User: The target is an antibiotic biosynthesis monooxygenase from Actinomycetes.

Target sequence: MSQNPVVVTAVFQFRPDARDRVRDALRAAAARVHEEPGCELYALHEAEDRLVLVEKWASRRALDTHSAATAVRDLHARVDDLLLAPAEVTVLSPVPSGRPDRGAL

Starting nanobody, numbered sequentially: QVQLVESGGGSVQAGGSLRLSCAASGSTRKIAEYGWFRQAPGKEREGVAALNAGYGLTYYANSVKGRFTVSLDNAKNTVYLQMNSLKPEDTALYYCAAAFEASLEPFEPSTYSYWGQGTQVTVSA

The predicted pose of the binder on its target:
């Protein structure tokens, strides 16, 4: 029996004066999300005008549970008015290739 | 406060297609989940399709899987229900619903706080 992991990218394009507040909200969310069943990666990254999460979930079911969990709800409540648009979230199927330590998350 | 207005209902012969639209207005950035429900005369309202607005995850009742597709246009704050291969059993008043919190029971009507007025879909044999 195999599990099909799922990868997610989430892009938070913050208002010009909101970077630190969005970063703090995402750090607080990450601490909680790391304890959720099936969370294999929830990694925050920063660019000039946006923050980006790269996530890995053990299964689609784990992602479903996460999407309805309190950490996500609380994150949404903290950042909703701090973003230029709703977070851009893309759900991805891994395509492992080459060396395992370089071609898969 | 959210208002939802459905459109796109009508009459079609079995095997046909319709696309329903649900235009959301008001506090639309707070919407975490959209649902489509339907109610045939004399029957209970039942969930048909749902969409988690944050992750774009979709859910379908077994009776419509493979035939119906729910989607969201964030720019227009409009949720669609594409209904293909329609059957007489799909005849019902279709409602759009929205919630500020996502649920693991997306077909439970009590998890939704906002409802449209409904749009009629009639499928003739």
């Amino acid at each position: 029996m195999s599990q099909n992991p799922v990868v997610v990218t989430a892009v938070f394009q913050f208002r010009p004066d909101a970077r630190d507040r969005v970063r703090d909200a995402l750090r607080a969310a990450a601490a909680r999300v790391h304890e959720e069943p099936g969370c294999e990666l929830y990694a925050l990254h920063e660019a000039e005008d946006r923050l980006v999460l790269v996530e890995k979930w053990a299964s689609r079911r784990a992602l479903d549970t996460h999407s309805a969990a309190t950490a996500v709800r609380d994150l949404h409540a903290r950042v909703d008015d701090l973003l230029l648009a709703p977070a851009e979230v893309t759900v991805l199927s891994p395509v492992p290739s080459g060396r395992p330590d370089r071609g898969a998350l | 406060q959210v208002q939802l207005v459905e459109s796109g209902g009508g009459s079609v012969q079995a095997g046909g297609s319709l696309r329903l639209s649900c235009a959301a207005s008001g506090s639309t950035r707070k919407i975490a989940e959209y649902g489509w429900f339907r109610q045939a005369p004399g029957k209970e309202r039942e969930g048909v399709a749902a969409l988690n607005a944050g992750y774009g995850l979709t859910y379908y009742a077994n009776s419509v899987k493979g035939r119906f597709t729910v989607s969201l246009d964030n720019a227009k704050n409009t949720v669609y229900l594409q209904m293909n291969s329609l059957k007489p059993e799909d005849t019902a008043l279709y409602y759009c619903a929205a919630a500020f919190e996502a649920s693991l029971e997306p077909f439970e009507p009590s998890t939704y706080s906002y409802w449209g007025q409904g749009t009629q879909v009639t499928v003739s044999a």

Model: All structures and binding effects here are computed, not measured.

User: The binder's Y55, in CDR2, sits against target V8, L63, H66, S67 and V89 and hydrogen-bonds to H66. Is Y55L a predicted gain, loss or neutral for binding?

Model: A large predicted loss, with no reliable pose. Leucine is hydrophobic, but it probably cannot fill the ring's space, and its side chain cannot hydrogen-bond.

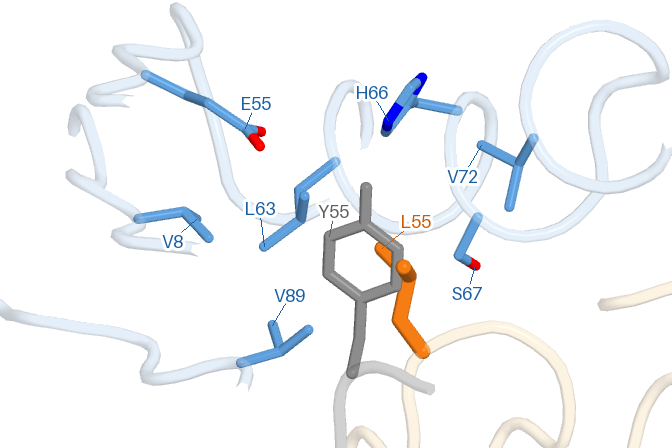
Y55L near target V8, L63, H66 and V89, with the old side chain gray, the new one orange and target residues blue. The close-ups each come from a single predicted structure, whose polar contacts are dashed; the text follows the consensus of the predictions, so the two can differ.

User: Binder L57, also in CDR2, rests on target R60 and L63. Does Y55H with L57Y favour or disfavour binding?

Model: The pair strongly disfavours predicted binding, and the placement is uncertain. Histidine may be too short and polar, or tyrosine too bulky, but their effects cannot be separated.

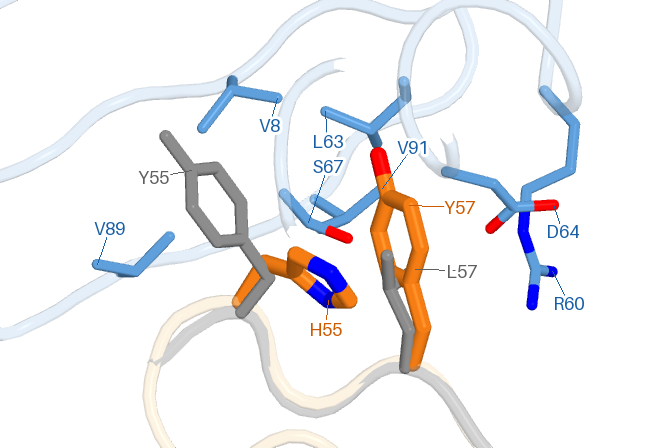
Y55H and L57Y, overlaid on the earlier pose, near target V8, R60, L63 and V89.

User: In CDR3, binder A102 touches target A68. Is A102Y predicted to strengthen or weaken binding?

Model: Predicted to weaken it greatly, leaving no dependable pose. Two alanines can approach closely, so there may be no room for a ring.

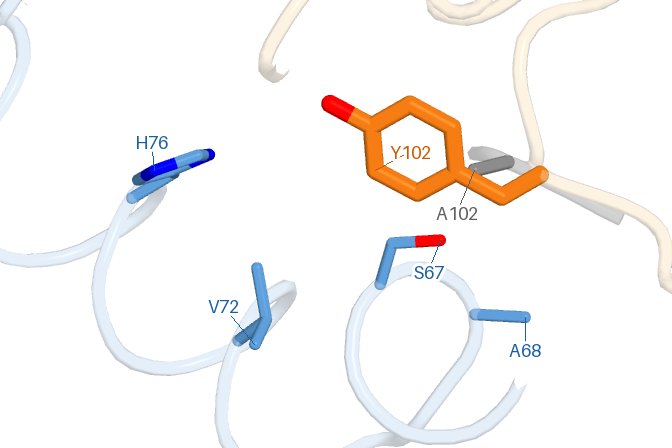
A102Y near target S67, A68, V72 and H76.

User: L57T with A102S changes the binder residues touching target R60, L63 and A68. How would you label it?

Model: A large predicted loss, without a trustworthy pose. Both substitutions put hydroxyls into nonpolar contacts, and either could be responsible.

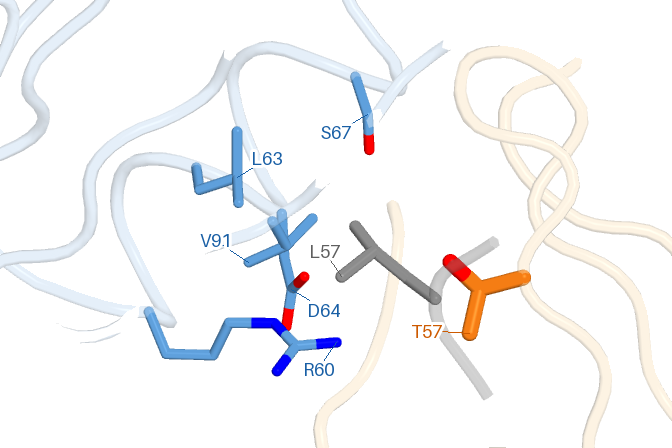
L57T near target R60, L63 and D64.

User: Binder N52 in CDR2 hydrogen-bonds to target S67, and L104 in CDR3 lies against target A68. Comment on N52H with L104R.

Model: It heavily disfavours binding in the model, which cannot settle on a pose. Histidine might disrupt the hydrogen bond, or arginine's charge might suit the alanine poorly.

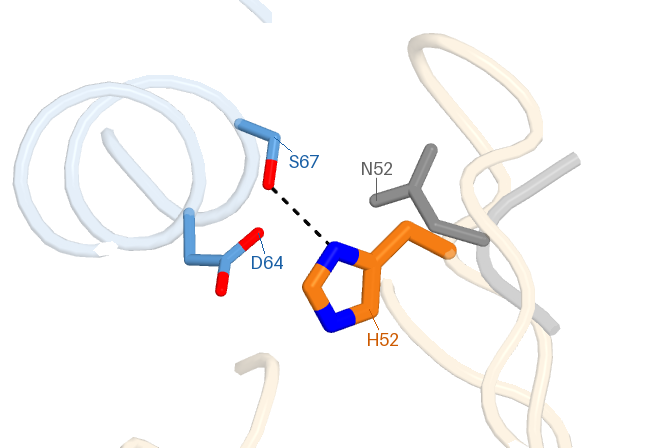
N52H near target D64 and S67.

User: Binder S103 in CDR3 only grazes target A68. Would S103E strengthen or weaken binding?

Model: It is predicted to weaken it, plainly though less severely, and the pose is uncertain. So faint a contact explains little, though A68 offers a charge no partner.

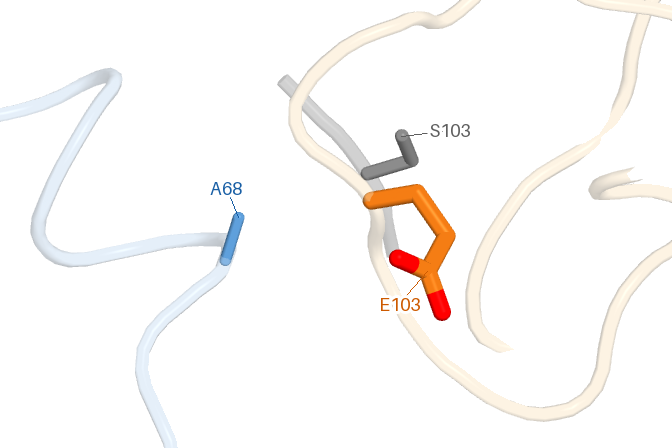
S103E, overlaid on the earlier pose, near target A68.

User: Binder Y59 in CDR2 leans on target D64 and hydrogen-bonds to it. Is Y59H a gain, a loss or neutral?

Model: A large predicted loss, with no clear placement. Histidine can donate a hydrogen bond, but may lack the reach to meet the aspartate.

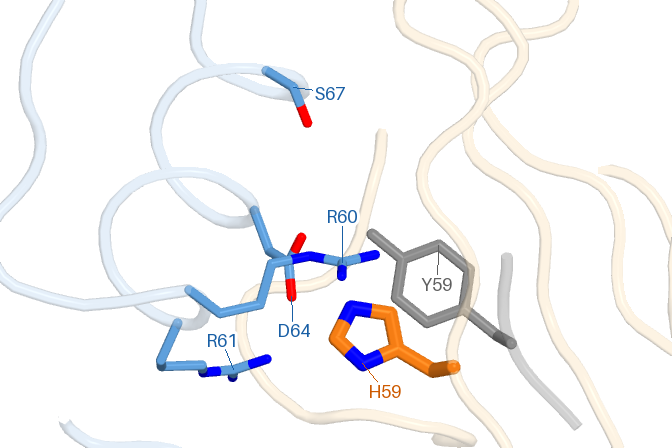
Y59H near target R60, R61, D64 and S67.

User: Binder F107 in CDR3 makes no consistent contact with the target. Does F107L favour or disfavour binding?

Model: It plainly favours predicted binding and is carried forward in the best design so far. L107 makes no consistent contact either, so the contacts do not explain this. An effect on the loop's shape is possible.

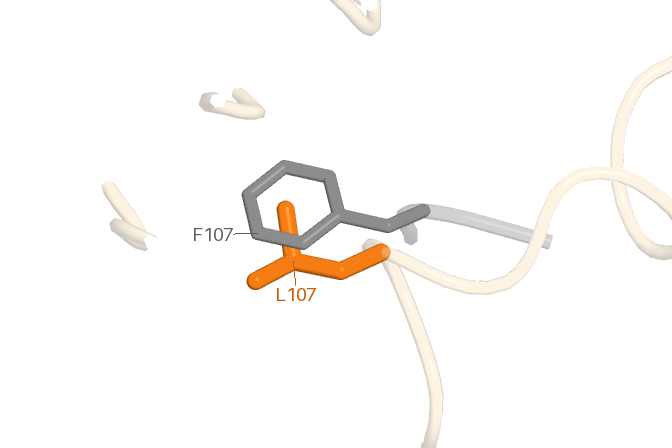
F107L, with no target residue close enough to show.

User: Binder R29 in CDR1 forms a salt bridge with target D80, and T58 in CDR2 has a backbone hydrogen bond to target R60. Does R29K with T58D strengthen or weaken binding?

Model: Neither; predicted binding stays about the same, and the pair is not kept. K29 loses the bridge, while D58 retains the backbone bond and adds a salt bridge to R60. The two changes may cancel.

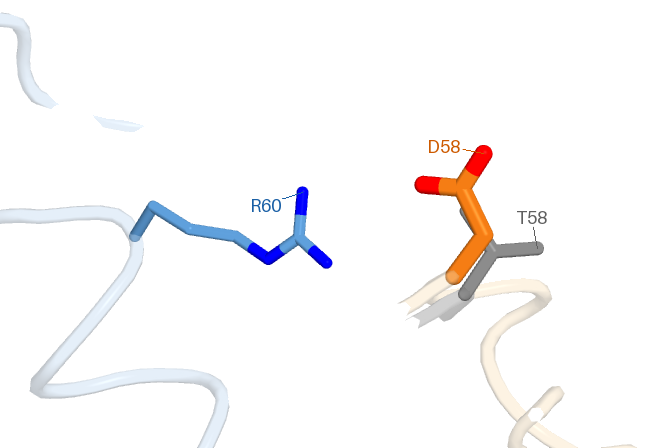
T58D beside target R60.

User: Y59G removes the binder side chain that meets target D64. Gain, loss or neutral?

Model: A large predicted loss against the best design so far. G59 has no lasting target contact. Together with Y59H, this suggests that tyrosine's long ring and hydroxyl matter here.

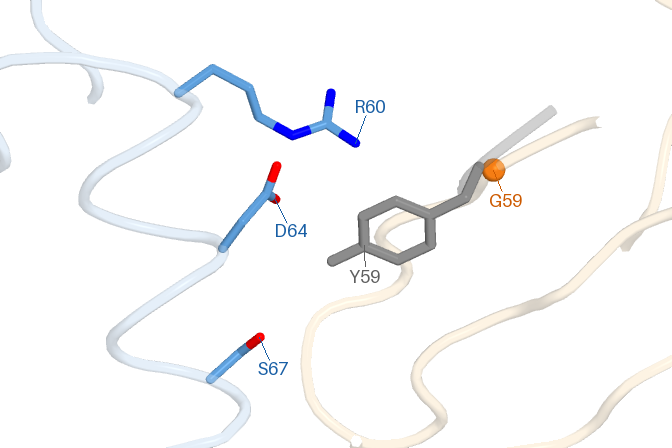
Y59G near target R60, D64 and S67.

User: Y55H with Y59A replaces the binder tyrosines bonded to target H66 and D64. Comment on its effect.

Model: It strongly disfavours predicted binding, and no reliable pose emerges. Both positions probably lose contact area, though neither's share can be isolated.

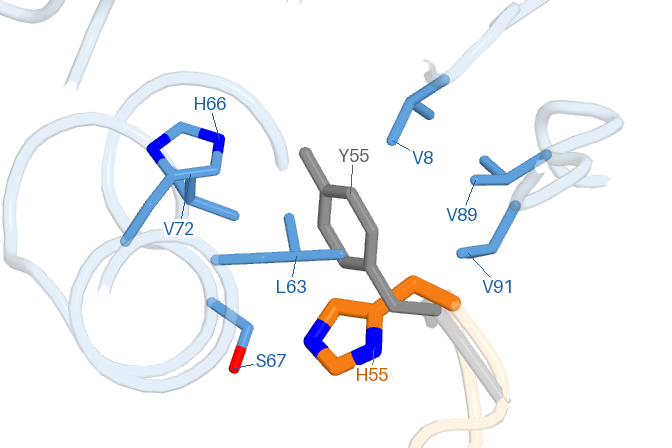
Y55H, overlaid on the earlier pose, near target V8, L63, H66 and V89.

User: Is L57V, at the binder's contact with target R60 and L63, expected to strengthen or weaken binding?

Model: Expected to weaken it greatly, with the placement in doubt. Valine is nonpolar but shorter and branches nearer the backbone. Leucine's particular shape seems to matter, consistent with the variants containing threonine or tyrosine here.

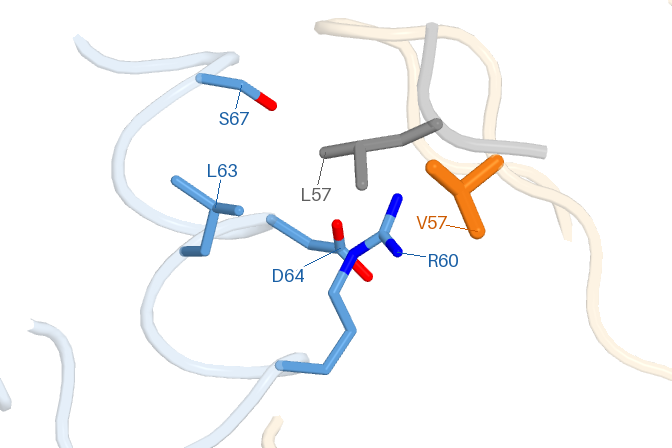
L57V near target R60, L63 and D64.

User: How would you label A102I, at the binder alanine touching target A68?

Model: A large predicted loss. I102 contacts both S67 and A68, but binder E101 no longer lies against target R73. Extra bulk may displace the loop, which would also fit A102Y.

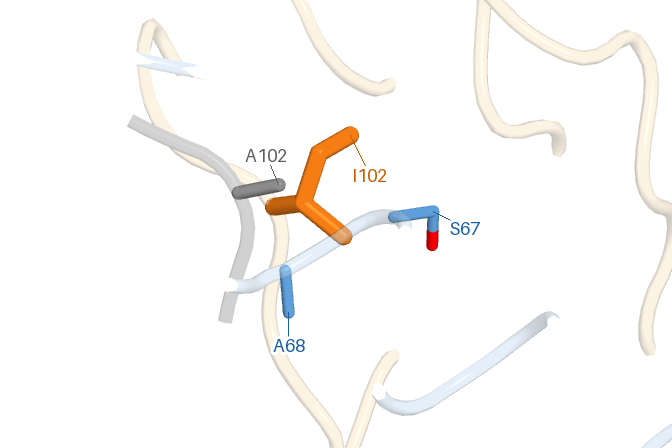
A102I beside target S67 and A68.

User: Does Y55W, replacing the binder ring among target V8, L63, H66, S67 and V89, favour or disfavour binding?

Model: It sharply disfavours predicted binding, leaving no credible pose. Tryptophan is wider and lacks the hydroxyl. Since leucine also fares badly, this site seems to need tyrosine's shape and polar tip.

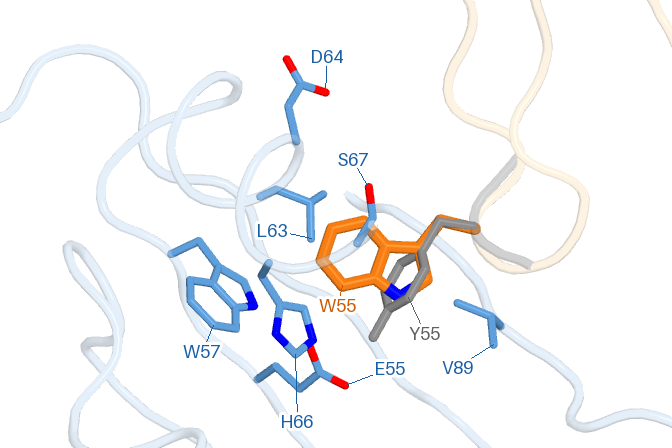
Y55W, overlaid on the earlier pose, near target E55, L63, H66 and V89.

User: Y55W with Y59F changes the binder's hydrogen-bond partners for target H66 and D64. Stronger or weaker binding?

Model: Predicted to be much weaker, with an unresolved pose. Phenylalanine lacks the hydroxyl for D64, but Y55W alone already brings a large loss, so this says little about Y59F.

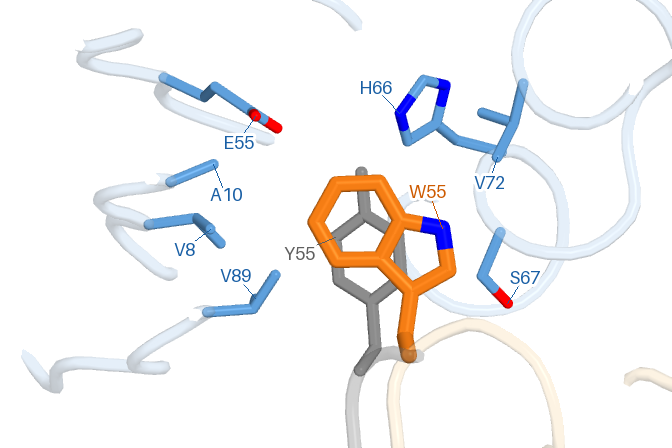
Y55W near target V8, H66, S67 and V89.

User: Neither binder T28 in CDR1 nor T111 in CDR3 consistently touches the target. Label T28V with T111S.

Model: Neutral in the prediction, so the best design so far stays unchanged. Both new residues also lack stable contacts, which probably explains the tolerance.

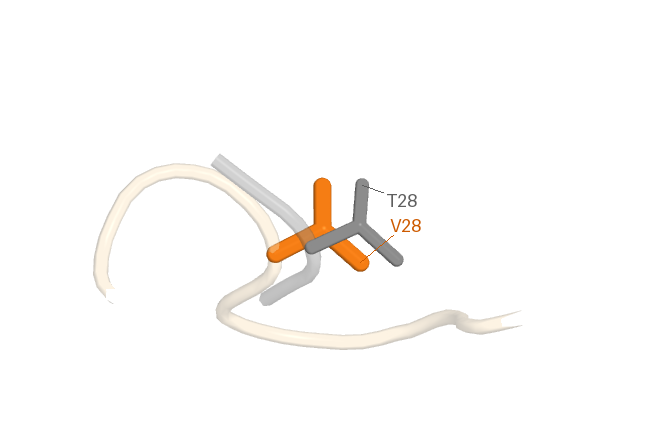
T28V, with no target residue close enough to show.

User: Binder E33 in CDR1 has no consistent target contact, and G54 in CDR2 just brushes target V89. Does E33M with G54W favour or disfavour binding?

Model: It plainly favours predicted binding, and both substitutions are kept. M33 has no regular contact, while W54 lies against target V72, R73 and H76. Binder Y55 also gains target V72, and binder L104 gains target D64. The broad indole plausibly covers additional helix surface, but neither substitution appears alone, so the credit cannot be assigned.

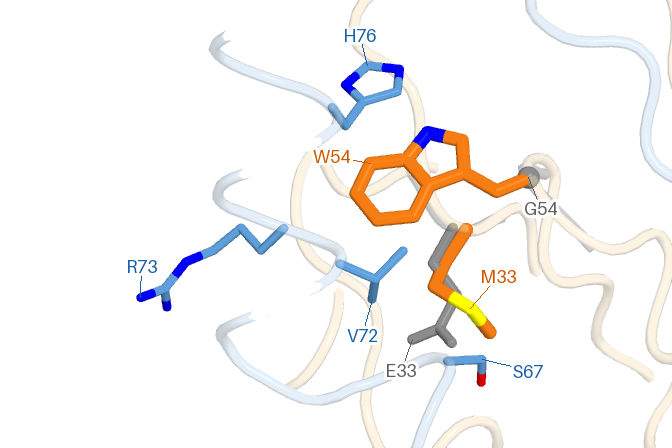
G54W and E33M, with target S67, V72, R73 and H76.

User: Which design is best overall?

Model: The one carrying E33M, G54W and F107L. Its predicted binding is far better than that of the starting design, with moderate confidence in the interface.

Final sequence: QVQLVESGGGSVQAGGSLRLSCAASGSTRKIAMYGWFRQAPGKEREGVAALNAWYGLTYYANSVKGRFTVSLDNAKNTVYLQMNSLKPEDTALYYCAAAFEASLEPLEPSTYSYWGQGTQVTVSA

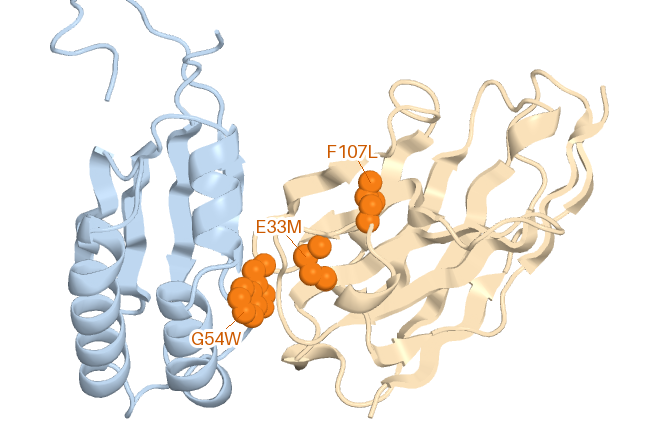
The final complex, with the target pale blue, the binder pale orange and the changed side chains as orange spheres.

User: What does this target want from a binder?

Model: The predictions favour an interface carried by CDR2. They prefer tyrosine at binder position 55, where the target's strands meet its helices, leucine at 57 against R60 and L63, and tyrosine at 59 to hydrogen-bond with D64. Binder N52 and the backbone of T58 add hydrogen bonds to target S67 and R60, while binder R29 reaches target D80 and P86.

They also favour tryptophan at 54 against target V72, R73 and H76, at least alongside M33. In CDR3, they prefer a small alanine at 102 facing target A68, and leucine over phenylalanine at 107. L104 supports the contact with A68, though it is never varied alone.

The changes they point to avoiding are resizing the side chains at 55 or 57, shortening Y59, adding bulk at 102 and placing glutamate at 103.